Changing an antibody against a YqcC-like domain-containing protein

The target, a YqcC-like domain-containing protein from Gammaproteobacteria: MAVKETMQLLTQLREQLQALDLWEGTPPSPELLKSTEPFAVDTLEFHQWLQFIMIPEFEHRIHNNIALPKGFAVSPMAEESWRGKWGERRALILTLRALDELHK

The starting antibody Fv (each chain numbered sequentially, with H: marking heavy-chain residues, L: light-chain residues and no prefix the target's): VH: QVQLQESGPGLVKPSETLSLTCTVSGGSVISRRSSWGWIRQPPGKGLEWIGSIDDSGSTYYNPSLKSRVTISVDTSKNQFSLKMNSMTAADTAVYYCARRGIRLVDDDDYLMPKYSDYWGQGTLVTVSS VL: QSALTQPPSVSGAPGQRVAISCTGSSANTEGSFLVHWYQQLPRTAPKLLIYGNSLRASGVPDRFSGSQSGTSASLVITGLQPEDEADYFCQSTDFSLDARVFGTGTKVTVL

All structures and binding effects here are computed, not measured.

Problem 1. Is complex formation predicted to be favoured or disfavoured by H:P113A/L:V35A?

Solution. Favoured, and this variant becomes the parent, the design on which further changes are made. In CDR-H3, H:Pro113 rests against Phe39, Ala73 and Pro76. Alanine touches Pro76 and Met77 and forms a backbone hydrogen bond with Ala73, plausibly using the amide hydrogen that proline lacks. Neither L:Val35 nor L:Ala35 touches the target steadily, though an indirect contribution remains possible.

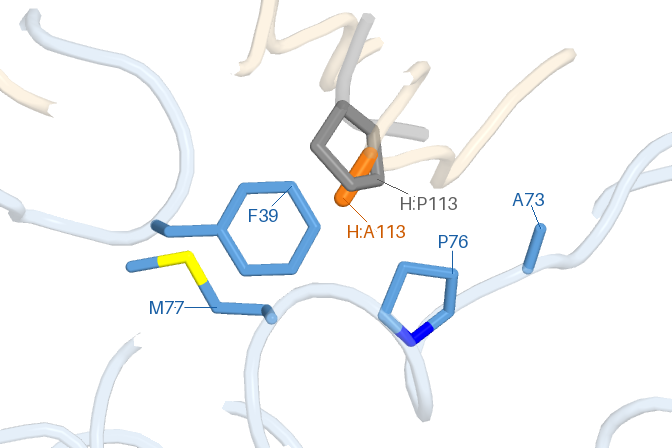
H:P113A beside Phe39, Ala73, Pro76 and Met77, with the old side chain gray, the new one orange and target residues blue. Here and below, any dashes link polar atoms that lie close in one sampled model; the text counts only contacts that most of the models share.

Problem 2. If the parent acquires H:D109G/H:M112I, which way does predicted binding move?

Solution. Downward, most likely, so the parent stays. H:Asp109 pairs its backbone with Lys70 and Gly71, whereas glycine only grazes Pro69. H:Met112 lies along Gly71, Phe72 and Ala73, which isoleucine merely brushes. Glycine's flexibility, isoleucine's branching or both may unsettle CDR-H3 along this target strand.

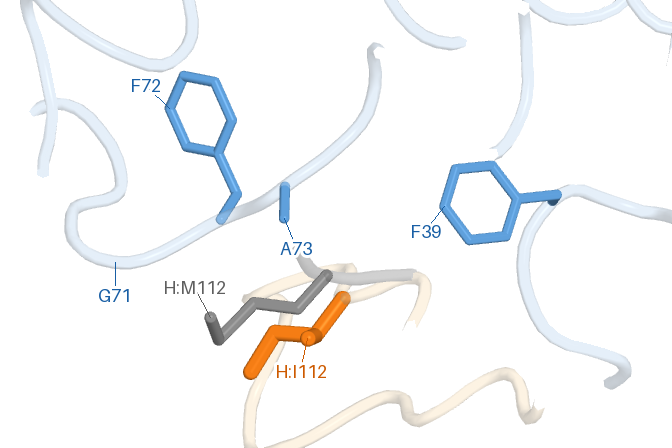
H:M112I with Phe39, Gly71, Phe72 and Ala73.

Problem 3. How does H:D109T/H:M112I/L:A99I alter modelled affinity?

Solution. It probably lowers it, and the changes are dropped. H:Thr109 makes no lasting contact, and H:Ile112 again only skims the strand. L:Ile99, like the alanine before it, hardly reaches Trp86. Flexibility alone cannot explain both rounds, and the shared isoleucine is a suspect, though never tested alone.

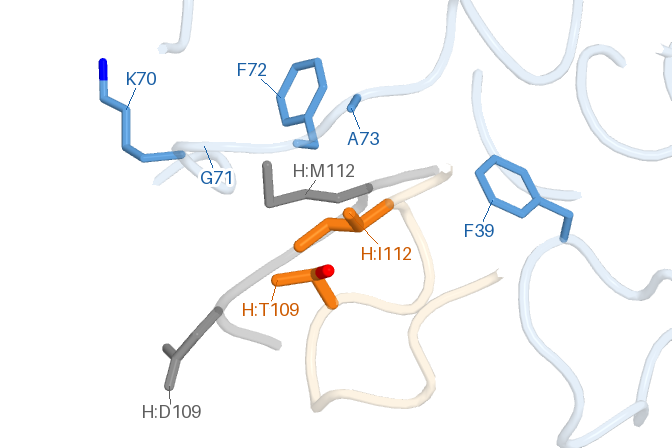
H:M112I and H:D109T with Phe39 and the stretch from Lys70 to Ala73.

Problem 4. What is the computed verdict on H:R100F/L:Y51W: tighter, looser or the same binding?

Solution. Looser, so the parent stands. H:Arg100 lies against Glu80, but phenylalanine finds no steady partner, and the hydrogen bond from H:Tyr115 to Glu80 also goes. In the framework, L:Trp51 adds Ala73 to the tyrosine's Pro76 contact. Losing a positive group beside an acid may outweigh that extra packing.

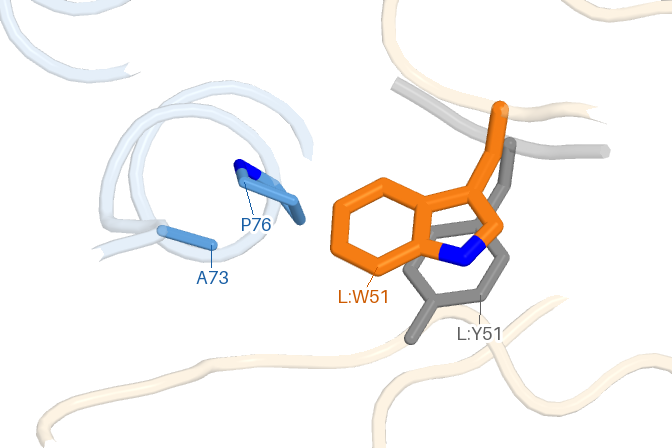
L:Y51W beside Ala73 and Pro76.

Problem 5. Is predicted binding preserved in the H:D54R/H:L104F/L:F95D variant?

Solution. No, it is greatly reduced, and the variant is discarded. The antibody shifts on the target. H:Asp54 forms a salt bridge with Arg83; arginine bridges to Glu80 instead but puts like charge beside Arg83. H:Phe104 trades the leucine's Val41 contact for Met77. L:Phe95 covers Trp86, Gly87 and Arg90, while aspartate moves toward Gly84 and Lys85. Repulsion and lost aromatic packing are both plausible causes.

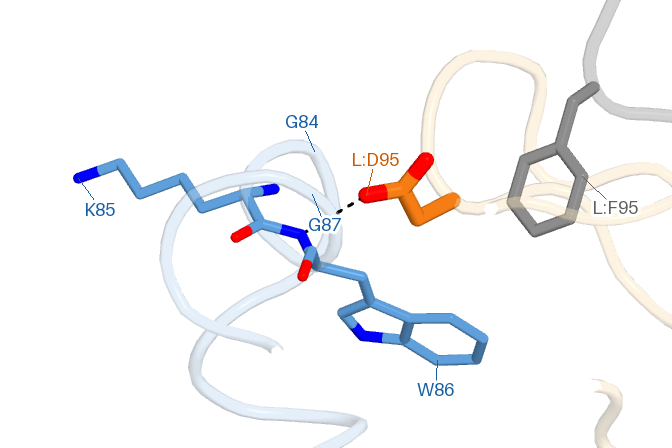
L:F95D with Gly84, Lys85, Trp86 and Gly87, the old binder overlaid on the new pose.

Problem 6. Is modelled complex formation favoured or disfavoured by H:D106E/H:Y110R/L:T93I?

Solution. Favoured, and all three changes enter the parent. H:Arg110 keeps the tyrosine's Gly71 contact and adds packing on Lys70 and a hydrogen bond to its backbone. L:Ile93 touches Glu79 as well as the Trp86 that threonine reaches. H:Glu106 stays on Pro38 but gives up the aspartate's bond to the Phe39 backbone. Arginine's reach and isoleucine's larger nonpolar surface may both help, but their shares cannot be separated.

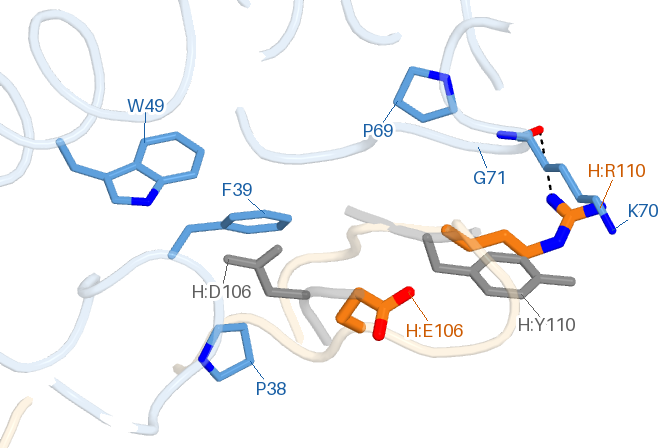
H:Y110R and H:D106E with Pro38, Phe39, Lys70 and Gly71.

Problem 7. Suppose the parent takes on H:R32Y/H:L111F/L:E30D: where is binding expected to move?

Solution. Probably nowhere, and the parent is retained. H:Tyr32 replaces a hydrogen bond to the Asp42 backbone with packing against Val41. H:Leu111 nestles among Phe39, Trp49, Phe72 and Val74; phenylalanine reaches toward Met54 and Phe58 but loses Phe39, Val74 and a backbone bond with Gly71. The shorter L:Asp30 exchanges the Arg90 salt bridge for contact with Leu94. Gains and losses may cancel.

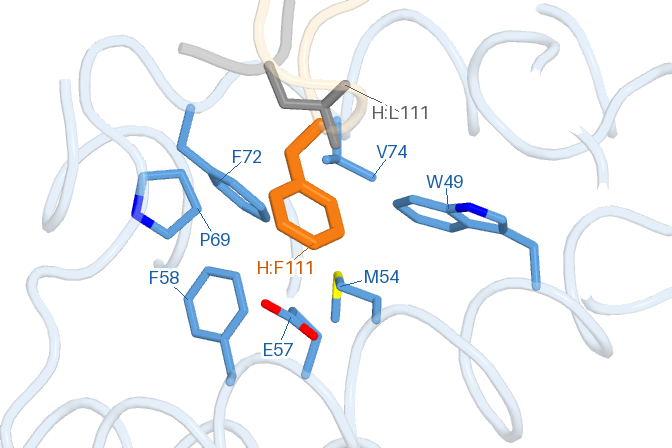
H:L111F among Trp49, Met54, Phe58, Phe72 and Val74.

Problem 8. What does L:I93T/L:D98F do to computed affinity?

Solution. It probably lowers it sharply, so neither change is kept. In CDR-L3, L:Asp98 hydrogen-bonds to the backbone of Trp86 and Gly87, a job suited to a small carboxylate. Phenylalanine's side chain cannot do this and simply leans on Gly87. L:Thr93 keeps Trp86 and turns the Glu79 packing into a hydrogen bond. The missing aspartate seems the likelier cause, although the reversion may contribute.

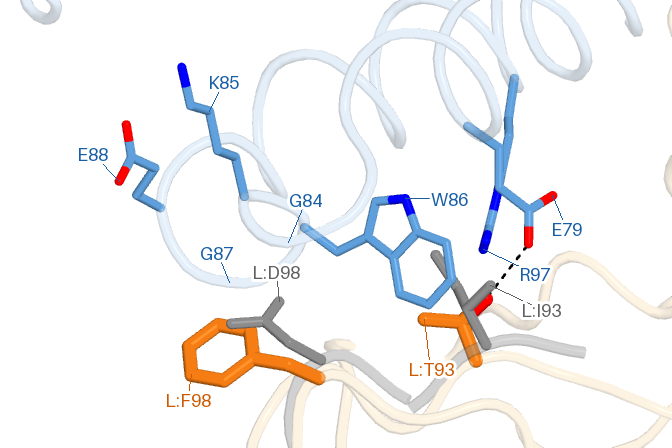
L:D98F and L:I93T with Glu79, Gly84, Trp86 and Gly87.

Problem 9. Is predicted binding tighter, looser or the same with L:H36K/L:I93F/L:F95E?

Solution. Looser, and the parent remains. In the parent, L:His36 hydrogen-bonds to Glu79, L:Ile93 touches Glu79 and Trp86, and L:Phe95 spreads over the target's Trp86, Gly87, Arg90, Ile93, Leu94 and Arg97. The variant docks differently, with lysine bridging to Glu37, phenylalanine on Glu31, Leu32 and Thr43, and glutamate grazing Ser29. This suggests the original light-chain fit is disrupted, without showing which change is responsible.

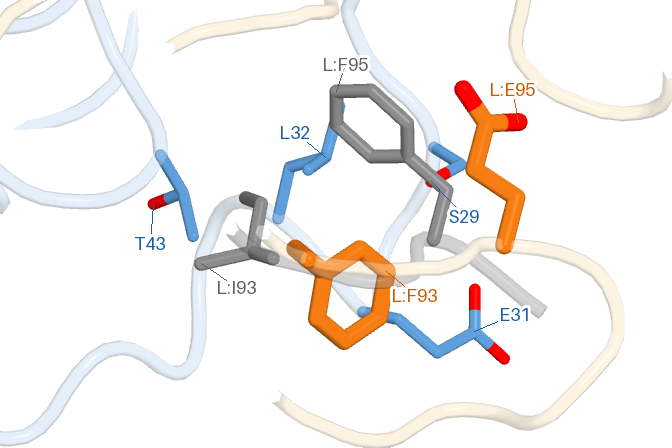
L:F95E and L:I93F with Ser29, Glu31, Leu32 and Thr43, the old binder overlaid on the new pose.

Problem 10. Does the H:R103L/L:I93T/L:R100H variant preserve modelled binding?

Solution. No, it falls steeply, and the changes are set aside. L:Arg100 forms salt bridges with Glu79 and Glu80, whereas the shorter, mostly neutral histidine keeps only the Trp86 contact. The bridge from H:Arg100 to Glu80 disappears too. H:Leu103 loses just a faint touch on Met77, and L:Thr93 again hydrogen-bonds to Glu79. Leaving the two acids without their positive partners probably matters most.

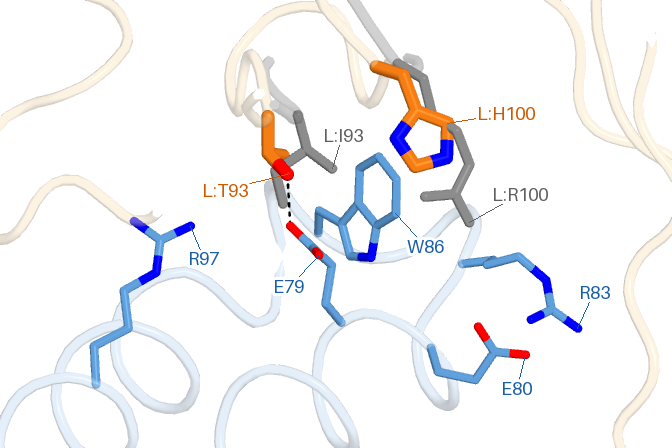
L:R100H and L:I93T with Glu79, Glu80, Arg83 and Trp86.

Problem 11. Is H:S52Y/H:D109N expected to favour or disfavour complex formation?

Solution. Neither appreciably, so the parent carries on. H:Tyr52 presses on Arg83, which serine scarcely reaches. H:Asn109 loses the salt bridge with Arg61 but keeps the backbone bond and packing with Lys70. Set beside the glycine and threonine variants, this hints that backbone pairing matters more here than charge.

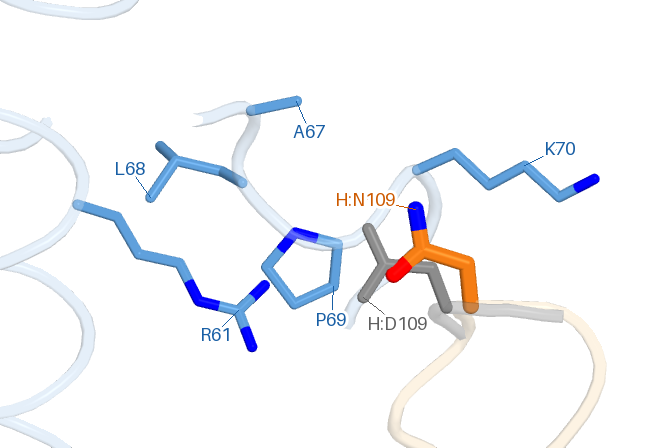
H:D109N with Arg61, Pro69 and Lys70.

Problem 12. If the parent acquires L:I93A/L:R100Y, in which direction does computed binding go?

Solution. Far downward, most likely, and the parent is kept. L:Ala93 still touches Trp86 but no longer Glu79. L:Tyr100 contacts Glu79, Arg83 and Trp86 and hydrogen-bonds to Glu79, yet both of the arginine's salt bridges are gone. As in round 10, a ring seems a poor substitute for positive charge, though both rounds also replace L:Ile93.

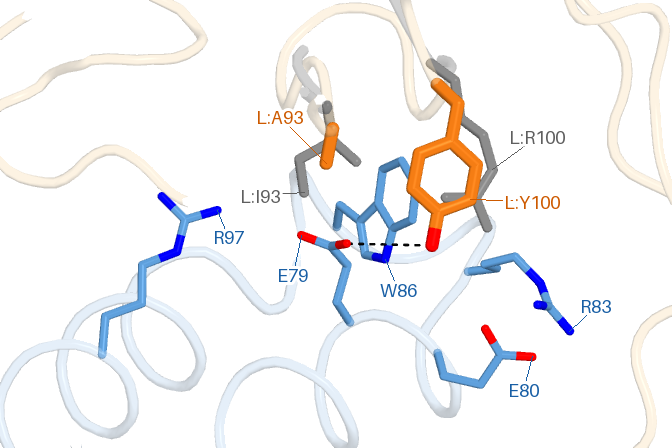
L:R100Y and L:I93A with Glu79, Glu80, Arg83 and Trp86.

Problem 13. How does H:R33N/H:Y115L affect predicted affinity?

Solution. It probably leaves it about unchanged, and the pair is not adopted. H:Arg33 hydrogen-bonds to the backbone of Val41 and Leu44 and rests on Met77, while asparagine makes only glancing contact. H:Leu115 still touches Glu80 but loses the tyrosine's hydrogen bond to it and the Pro76 contact. These losses do not explain the flat result.

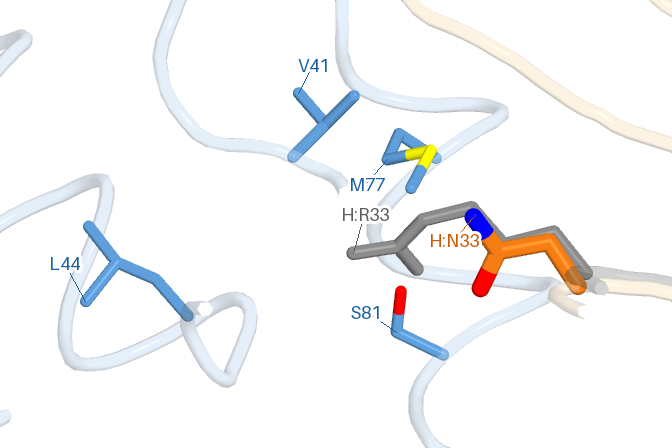
H:R33N with Val41, Leu44, Met77 and Ser81.

Problem 14. What is the modelled verdict on H:D54E/H:R100K/L:H36V: tighter, looser or the same?

Solution. Looser, so the parent holds. H:Glu54 preserves the salt bridge with Arg83. H:Lys100, despite its charge, loses the arginine's bridge and hardly meets Glu80, and L:Val36 cannot make histidine's hydrogen bond to Glu79. A poorer hold on these neighbouring acids is a reasonable explanation.

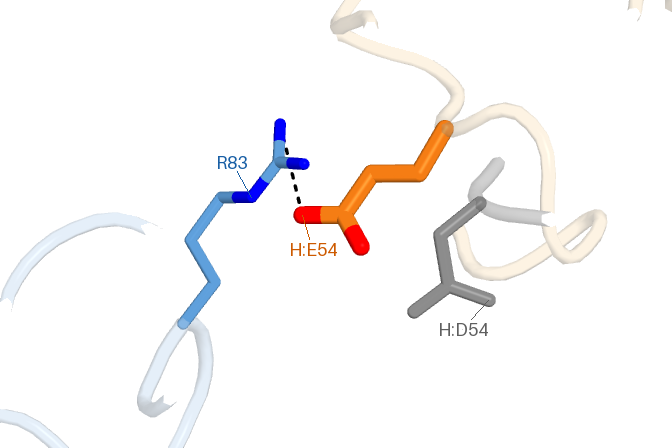
H:D54E beside Arg83.

Problem 15. Is binding expected to be preserved with H:L104M/L:E30R/L:I93F?

Solution. No, it is much reduced, and nothing is carried forward. H:Met104 trades the leucine's Trp49 and Val74 contacts for Pro38 and Phe39. L:Arg30 loses the glutamate's salt bridge with Arg90 and finds no steady partner. L:Phe93 touches the same residues as isoleucine. Reversed charge near Arg90, altered packing or crowding by the ring could each contribute.

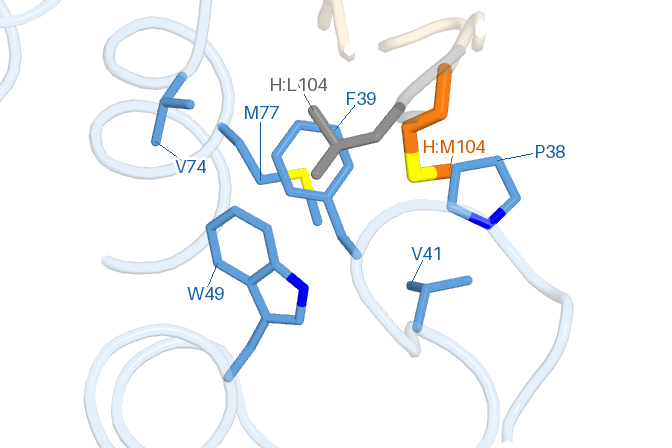
H:L104M among Pro38, Phe39, Val41, Trp49, Val74 and Met77.

Problem 16. Is computed complex formation favoured or disfavoured by H:R33N/L:E30G?

Solution. Neither; it is essentially unaffected, and the parent stays. H:Asn33 again lacks the arginine's hydrogen bonds, and L:Gly30 gives up the salt bridge, only brushing Arg90 and Leu94. Both interactions look dispensable, so losing that bridge is unlikely by itself to explain round 15.

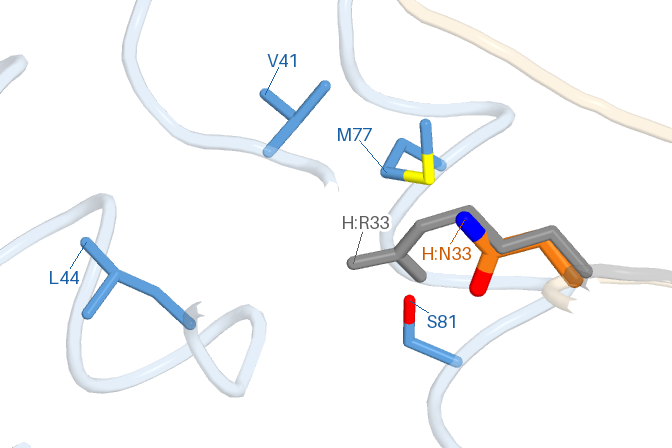
H:R33N beside Val41, Leu44, Met77 and Ser81.

The best design overall comes from round 6, carries H:D106E/H:Y110R/H:P113A/L:V35A/L:T93I and is predicted to bind far better than the start.

Its sequence: VH: QVQLQESGPGLVKPSETLSLTCTVSGGSVISRRSSWGWIRQPPGKGLEWIGSIDDSGSTYYNPSLKSRVTISVDTSKNQFSLKMNSMTAADTAVYYCARRGIRLVEDDDRLMAKYSDYWGQGTLVTVSS VL: QSALTQPPSVSGAPGQRVAISCTGSSANTEGSFLAHWYQQLPRTAPKLLIYGNSLRASGVPDRFSGSQSGTSASLVITGLQPEDEADYFCQSIDFSLDARVFGTGTKVTVL

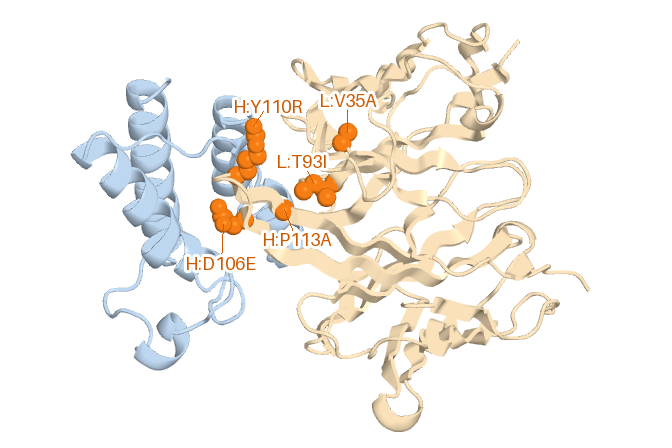
The whole final complex, with the target pale blue, the binder pale orange and side chains that differ from the start as orange spheres.

What this target wants must be inferred from changes made in groups. The predictions favour matched charges around Glu79, Glu80 and Arg83: L:Arg100 and H:Arg100 for the acids, a hydrogen-bonding L:His36, and an acid at H:54 facing Arg83. Around Trp86, they favour aromatic L:Phe95, medium-sized nonpolar L:Ile93, and L:Asp98 to hold the target's backbone. Along Lys70 to Ala73, they favour a CDR-H3 that hydrogen-bonds to the target's backbone, with aspartate or asparagine at H:109, H:Arg110 and H:Ala113, supported by unbranched H:Met112 and by nonpolar side chains at H:104 and H:111 near Trp49.

The predictions tolerate the substitutions tried at H:32, H:33, H:52, H:111 and H:115, and aspartate or glycine at L:30. They lean against proline at H:113, isoleucine at H:112, positive charge at H:54 or L:30, an acid at L:95, a nonpolar ring at L:98, and replacing either H:Arg100 or L:Arg100.